Tuning a nanobody against archaeal RNA polymerase subunit H

The starting design is a nanobody (VHH) set against a helical patch and neighboring strand of DNA-directed RNA polymerase subunit H, from Archaea. The structures are computed, and every effect on binding comes from a prediction of the interface rather than a measurement.

Target sequence: MMGHQWVPKHRLMKEDEVLALLAKYGIRKNQLPKMLDGDPMAMLVGAKPGDVIEITRVRETSGENKYYRVVVRSLME

Starting design: EVQLLESGGGLVQAGDSLRLSCAASGRTSSIYNVGWFRQAPGKEREFVAAIRWSDGNSYYADSVKGRFTISRDNAKNTVYLQMNSLKPEDTAIYYCAAFVPDSGSGGGNRGGELYWGQGTQVTVSS

Structure prediction before any mutation:
């Protein structure tokens, strides 16, 4: 049964999908909100600096919303 | 195409131990990492621990280091969370999650999706 779960969905975007996203909104990758490569979610999905994670949050009143975060290198180990 | 089923939750007292299981089925050979998250009433879901499917390399949230241990049994397609020295603040629904890279990704295998289980309740009374 495929369905919308109450938890946010996380998807590691392919490179061509990221390029299309940036072109659609006329922005550069460095204008996206950041996630450190040491963030537990980034580590879980195997994301490297430069990768983009798509987060889909579904709310009962406002519907489905997509958020994007670019993974960046952590300054501390 | 991966299904996850958590088990092992229950009601315990502070100081007790519990062992949670996350049984994976479906295309389990494609799993890259498995993690545990938890969600207390009125709070956001938070990371607990994760393990790499292939080599067992693991990492933990600071709040559980030294008390919780994640492990895997690849023959049974199961990940475990051993929870020792439980505290009332550990009370939550515990979810497992598995990251599966997109099949067909090339040498820069960058796509993928996170699959979630249904959760198991852990309640720690003082």
């Amino acid at each position: 049964m495929m369905g919308h779960q109450w938890v946010p969905k996380h998807r590691l975007m392919k490179e061509d999908e990221v390029l299309a996203l940036l072109a659609k909104y006329g922005i550069r990758k460095n204008q996206l909100p950041k996630m450190l490569d040491g963030d537990p979610m980034a580590m879980l999905v195997g994301a490297k600096p430069g990768d983009v994670i798509e987060i889909t949050r579904v709310r009962e009143t406002s519907g489905e919303n997509k958020y994007y975060r670019v993974v960046v290198r952590s300054l501390m180990e | 195409e991966v299904q996850l089923l958590e088990s092992g939750g229950g009601l315990v007292q502070a100081g007790d131990s519990l062992r949670l299981s996350c049984a994976a089925s479906g295309r389990t050979s494609s799993i890259y990492n498995v993690g545990w998250f938890r969600q207390a009433p009125g709070k956001e879901r938070e990371f607990v621990a994760a393990i790499r499917w292939s080599d067992g390399n693991s990492y933990y949230a600071d709040s559980v280091k030294g008390r919780f241990t994640i492990s895997r049994d690849n023959a049974k397609n199961t990940v475990y969370l051993q929870m020792n020295s439980l505290k009332p603040e550990d009370t939550a629904i515990y979810y497992c999650a598995a990251f599966v890279p997109d099949s067909g990704s090339g040498g820069g295998n960058r796509g993928g999706e996170l699959y979630w289980g249904q959760g198991t309740q852990v309640t720690v009374s003082s």

Numbering runs sequentially along each chain, not by an antibody scheme. The binder's framework residues Phe37 and Phe47, with Asn33 in CDR1 and Tyr59 in CDR2, cover the target's helical stretch from Pro40 to Leu44. CDR3 follows the target's strand from His10 to Leu12 and reaches its Lys14 and Asp51. Each candidate makes a few swaps in the incumbent, the best design so far. Swapped residues always belong to the binder, and the partners they touch belong to the target.

What happens with Asn33 to Pro, Val34 to Thr and Arg110 to Leu? In CDR1, Asn33 hydrogen-bonds to the backbone of Met43 and Leu44, while Val34 grazes Leu44. Arg110, in CDR3, forms a salt bridge with Asp51.

Result: Predicted binding is weaker. Thr34 gains a hydrogen bond to the Leu44 backbone, but Pro33 has no steady partner and Leu110 only brushes Leu12, Met13 and Lys14. The pose shifts, costing binder Tyr59 and Leu114 their bonds to Pro40 and His10. Proline cannot donate hydrogen bonds, which may explain part of the decline.

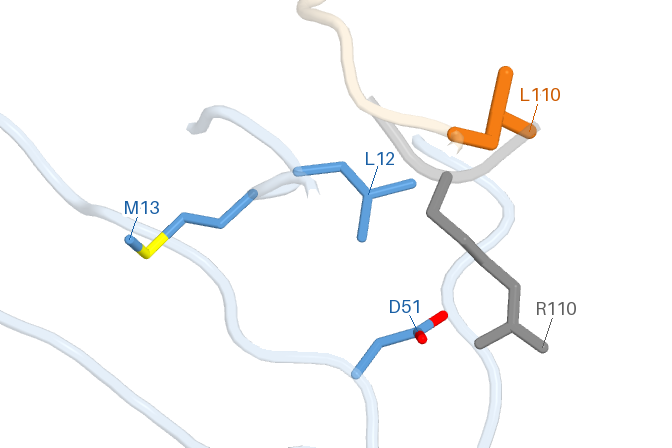
Arg110 to Leu near target Leu12, Met13 and Asp51, with the old side chain gray, the new one orange and the target's residues blue. Dashes in these pictures mark polar contacts in a single prediction; only those that persist from model to model count as bonds in the text.

How do Tyr32 to Arg, Tyr59 to Asp and Ser105 to Thr fare? Tyr32 in CDR1 skims Leu44 and Gly46. Tyr59 lies against Pro40 and Met43 and bonds to the backbone of Pro40 and Leu44. Ser105 in CDR3 has no lasting contact.

Result: The candidate ranks far worse, and no reliable pose emerges. Two new charges beside a nonpolar patch are a plausible cause.

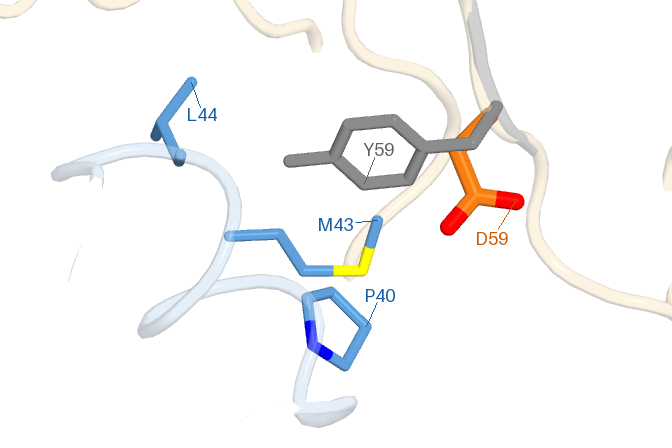
Tyr59 to Asp, overlaid on the incumbent's pose, with target Pro40, Met43 and Leu44.

What follows from Phe99 to Tyr and Gly112 to Ala, both in CDR3? Phe99 rests on Leu12 and Val45, and Gly112 pairs backbone to backbone with Leu12.

Result: It scores far below the incumbent, with its placement uncertain. The added hydroxyl may suit the nonpolar site poorly, or the added methyl may hinder backbone pairing.

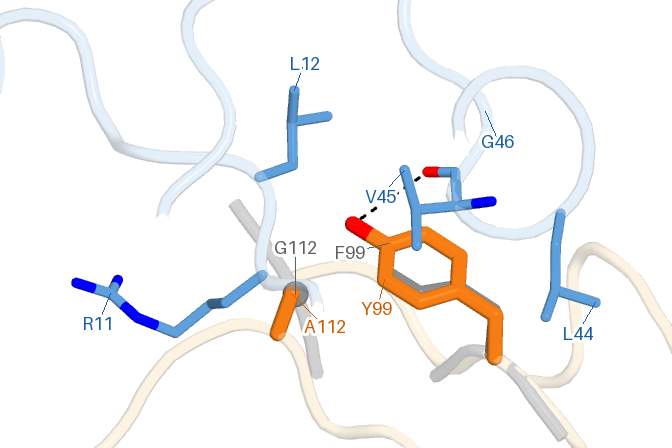
Phe99 to Tyr and Gly112 to Ala, with target Arg11, Leu12, Leu44 and Val45.

What about Tyr59 to Phe with Phe99 to Leu? Tyr59 bonds to the helix backbone at Pro40 and Leu44, and Phe99 covers Leu12 and Val45.

Result: The pair is computed to be highly unfavorable, leaving no dependable pose. Phenylalanine lacks tyrosine's hydrogen-bonding hydroxyl, but that loss cannot be separated from the change at 99.

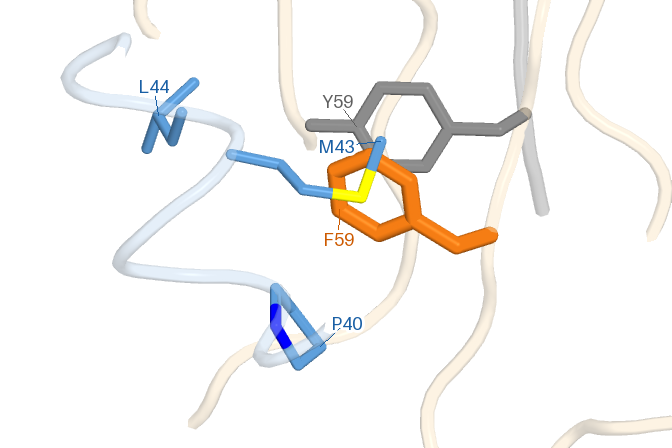
Tyr59 to Phe beside target Pro40, Met43 and Leu44.

How does Phe99 to Ile do alongside Arg110 to Met? These replace the ring on Leu12 and Val45 and the charge paired with Asp51.

Result: Predicted binding is much weaker, and the binder finds no clear position. Methionine cannot form the salt bridge, though altered packing at 99 could matter as much.

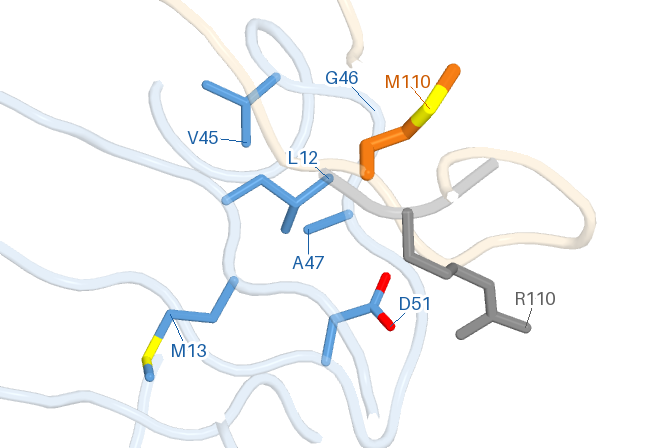
Arg110 to Met, overlaid on the incumbent's pose, near target Leu12, Met13 and Asp51.

What comes of Asp102 to Ser, Gly112 to Tyr and Leu114 to Ile, all in CDR3? Asp102 forms a salt bridge with Lys14, and Gly112 pairs with Leu12. Leu114 bonds to the His10 backbone and lies against His10, Met41 and Leu44.

Result: The set is predicted to be very damaging, with no trustworthy pose. Losing the acid and putting a large ring where the backbones meet are both possible causes.

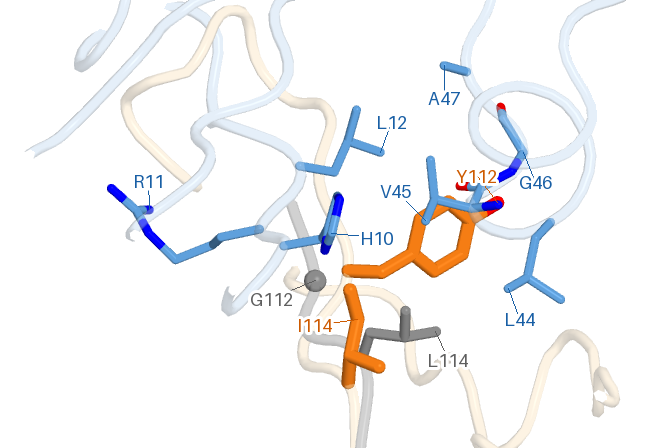
Leu114 to Ile and Gly112 to Tyr, overlaid on the incumbent's pose, with target His10, Arg11, Leu12 and Leu44.

Where do Val34 to Thr and Phe99 to Trp rank? Val34 makes a glancing contact with Leu44, and Phe99 sits on Leu12 and Val45.

Result: They rank far worse, and the pose is unresolved. Tryptophan may be too bulky for this site, although it is not tested alone.

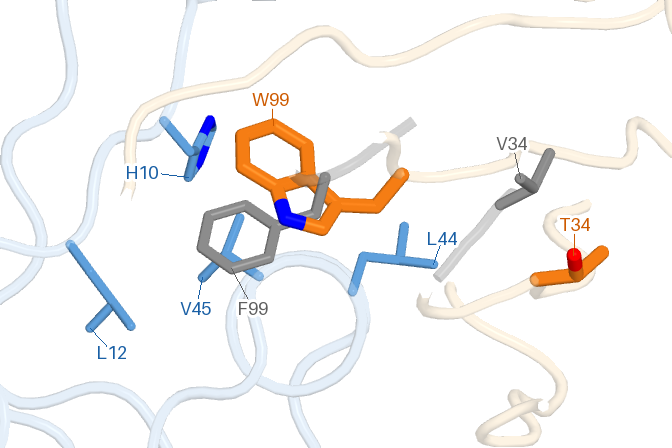
Phe99 to Trp and Val34 to Thr, with target His10, Leu12, Leu44 and Val45.

What is the effect of Tyr32 to Leu and Leu114 to Ala? Tyr32 lightly touches Leu44 and Gly46, while Leu114 lies on His10, Met41 and Leu44.

Result: The candidate scores far below the incumbent, without a credible pose. Alanine probably leaves a gap over the target's nonpolar helix face.

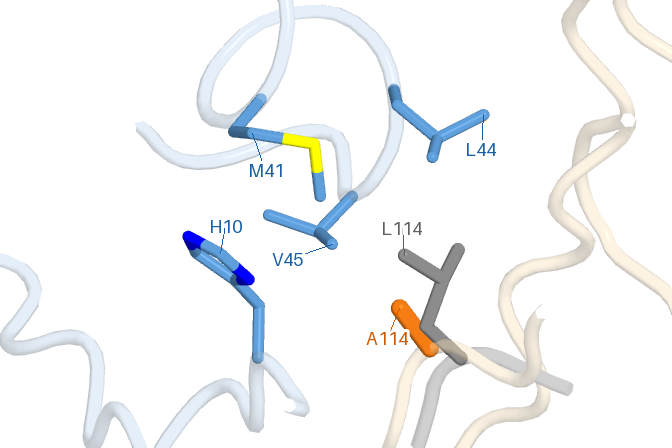
Leu114 to Ala beside target His10, Met41, Leu44 and Val45.

How do Tyr32 to Leu, Phe99 to Gly and Leu114 to Ile work together? Tyr32 skims Leu44 and Gly46, Phe99 covers Leu12 and Val45, and Leu114 meets His10, Met41 and Leu44.

Result: Predicted binding is stronger, and all three swaps enter the new incumbent. Leu32 settles on Val45, Ile114 covers Met41, Leu44 and Val45, and Gly99 only grazes Leu44 and Val45. Binder Asn33 and Ala50 now pack against Met43, and Phe37 against Pro40. The His10 backbone bond goes, as do Tyr59's contacts with Pro40 and Met43. Leu32 and Ile114 each appeared in a lower-ranked candidate that kept Phe99, so removing the ring may give them room to reach Val45.

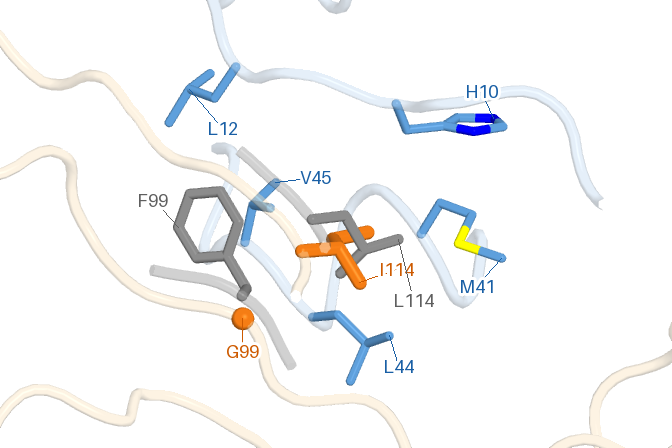
Leu114 to Ile and Phe99 to Gly, with target His10, Leu12, Met41, Leu44 and Val45.

What do Pro101 to Leu and Arg110 to Lys do in CDR3? Pro101 has no steady partner. Arg110 pairs with Asp51 but now also lies near the like-charged Lys48.

Result: This candidate ranks better, and both swaps are kept. Leu101 has no steady partner either, Lys110 brushes Leu12, Met13 and Lys14, and binder Phe47 gains contact with Met43. Relief of repulsion from Lys48 may offset the lost salt bridge, but the contacts do not fully explain the gain.

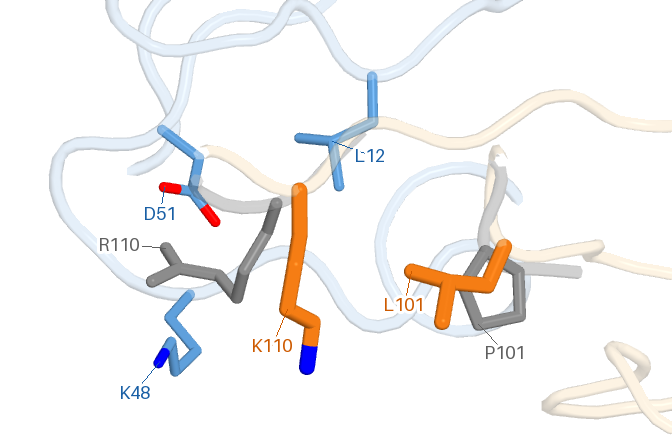
Arg110 to Lys and Pro101 to Leu, with target Leu12, Lys48 and Asp51.

What happens with Asp102 to Glu and Gly106 to Trp, also in CDR3? Asp102 now makes only faint contact with Lys14, and Gly106 has no regular partner.

Result: The pair is predicted to be advantageous and is carried forward. Glu102 forms a salt bridge with Arg11 and lies against Lys14, despite the like-charged Glu17 nearby. The backbones of binder Ser103 and Gly104 now hydrogen-bond to Lys14. Glutamate's extra length probably brings Arg11 within reach. Trp106 makes no steady contact, so its share is unknown.

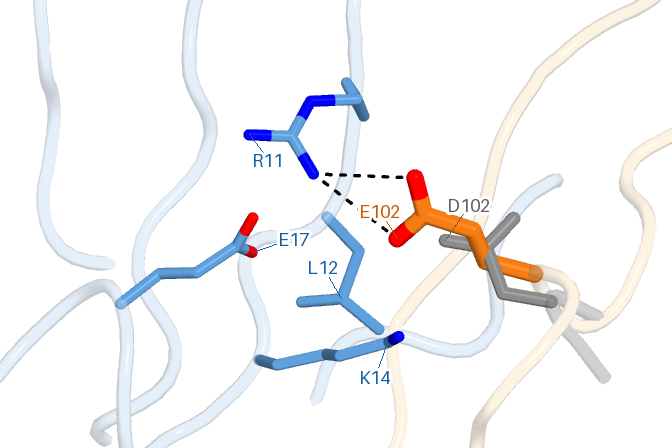
Asp102 to Glu among target Arg11, Leu12, Lys14 and Glu17.

How do Leu32 to Gln, Asn33 to Gln and Ile114 to Leu compare? Leu32 rests on Val45, Asn33 bonds to the backbone of Met43 and Leu44, and Ile114 covers Met41, Leu44 and Val45.

Result: They score far below the incumbent, and the pose is uncertain. A polar group at 32, a longer amide at 33 or different branching at 114 could each upset the fit on the helix.

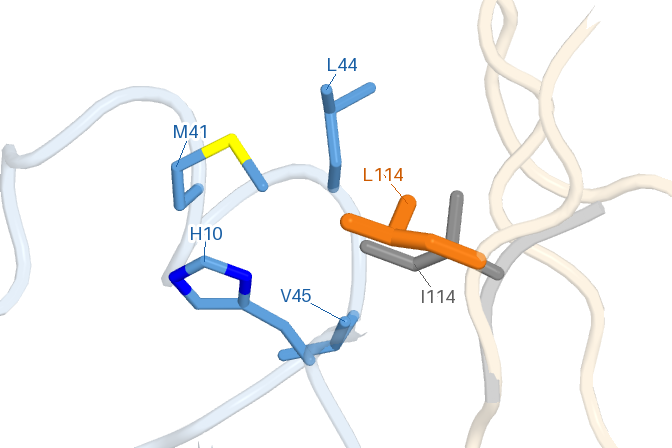
Ile114 to Leu beside target His10, Met41, Leu44 and Val45.

What follows from Leu32 to Phe, Gly111 to Leu and Gly112 to Leu? Leu32 touches Val45. In CDR3, Gly111 skims Leu12, Met13 and Lys14, and Gly112 pairs with the Leu12 backbone.

Result: Predicted binding is much weaker, with no settled pose. Every replacement of Gly112 has come in a far lower-ranked candidate, suggesting little room for a side chain there.

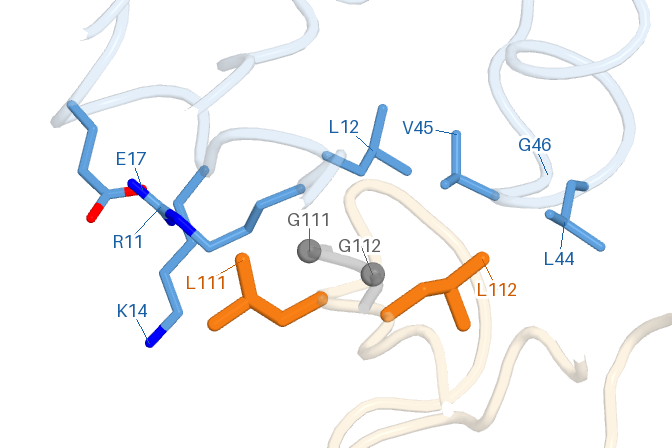
Gly112 to Leu and Gly111 to Leu, with target Arg11, Leu12, Lys14 and Val45.

What about Glu102 to Arg with Ile114 to Leu? Glu102 pairs with Arg11 and touches Lys14, while Ile114 lies on Met41, Leu44 and Val45.

Result: The combination is computed to be strongly unfavorable and gives no reliable pose. Arginine would bring positive charge up to Arg11 and Lys14, a likely penalty, though the swap at 114 may contribute.

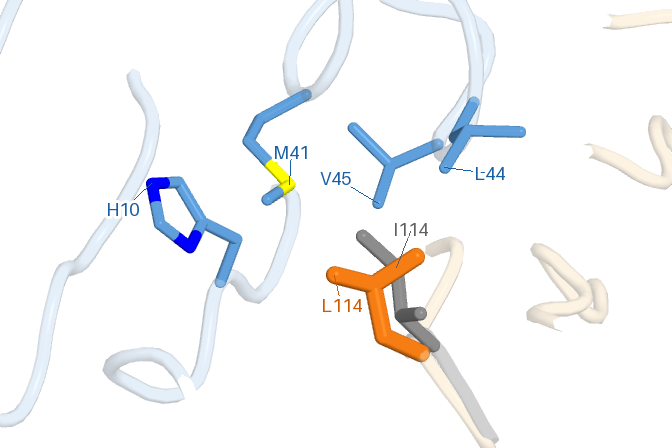
Ile114 to Leu, with target His10, Met41, Leu44 and Val45.

How do Gly104 to Lys and Gly111 to Leu fare? The backbone of Gly104 bonds to Lys14, and Gly111 lightly touches Leu12, Met13 and Lys14.

Result: The candidate ranks far worse. Leu111 packs against Arg11 and Lys14, and binder Gln39 and Asn109 gain contacts with Trp6 and Glu15. However, Lys104 has no steady partner, Glu102 loses Arg11 and Lys14, and Leu32 leaves Val45. Leu111 appears to displace the glutamate, and Lys14 may repel the new lysine.

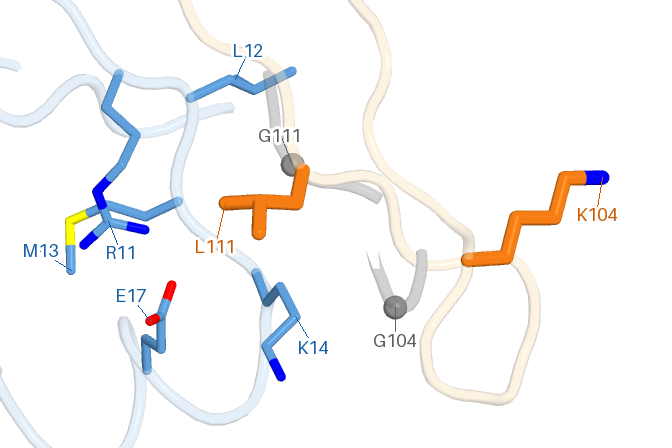
Gly111 to Leu and Gly104 to Lys, with target Arg11, Leu12, Lys14 and Glu17.

What comes of Asn33 to Pro and Asn109 to Gly? Asn33 bonds to the backbone of Met43 and Leu44. Asn109, in CDR3, lies against Lys14 and hydrogen-bonds to the backbone of Glu15 and Asp16 and to the Asp16 side chain.

Result: The swaps are predicted to be severely damaging, and the binder has no clear placement. Both remove an amide, probably loosening the hold on separate target helices.

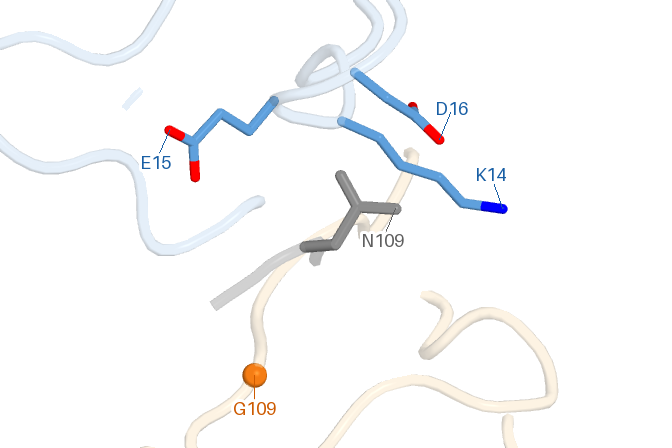
Asn109 to Gly, overlaid on the incumbent's pose, with target Lys14, Glu15 and Asp16.

What is the effect of Asn33 to Pro, Asn109 to Gly and Lys110 to Leu? The asparagines bond to Met43 and Leu44 and to Glu15 and Asp16, respectively, while Lys110 grazes Leu12, Met13 and Lys14.

Result: It scores far below the incumbent, again without a dependable pose. Leucine at 110 evidently does not make up for the missing amides.

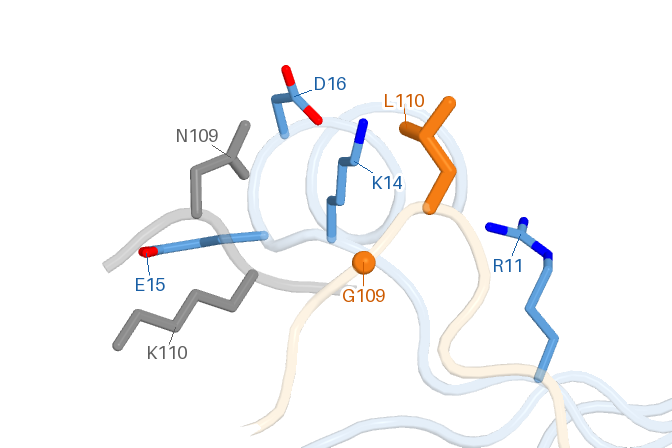
Asn109 to Gly and Lys110 to Leu, overlaid on the incumbent's pose, with target Arg11, Lys14, Glu15 and Asp16.

The best design overall carries Tyr32 to Leu, Phe99 to Gly, Pro101 to Leu, Asp102 to Glu, Gly106 to Trp, Arg110 to Lys and Leu114 to Ile. It ranks far better than the start, and its interface is predicted with confidence.

Final design: EVQLLESGGGLVQAGDSLRLSCAASGRTSSILNVGWFRQAPGKEREFVAAIRWSDGNSYYADSVKGRFTISRDNAKNTVYLQMNSLKPEDTAIYYCAAGVLESGSWGGNKGGEIYWGQGTQVTVSS

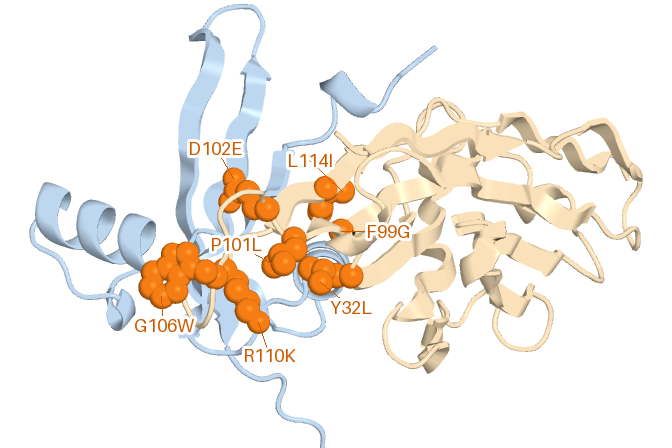
The whole final complex, with the target pale blue, the binder pale orange and side chains that differ from the start as orange spheres.

The predictions favor nonpolar cover for the target's Pro40, Met41, Met43, Leu44 and Val45. The binder supplies it through Leu32 and Ile114, accompanied by glycine at 99, and through Phe37, Phe47, Ala50 and Trp116. Along the target's stretch from Arg11 to Asp16, they favor polar partners: a long acid at binder position 102 for Arg11, backbone bonds from Ser103 and Gly104 to Lys14, and Gly112 paired with Leu12. Binder Asn33 and Asn109 supply amides that bond to helix backbone.

Since swaps always came in groups, these preferences are inferences. With that caveat, the predictions argue against removing those amides, adding bulk at binder positions 111 and 112, shrinking 114 or returning it to leucine once 99 is glycine, placing charge against the nonpolar helix, and putting positive charge at 102 or 104, near the target's Arg11 and Lys14.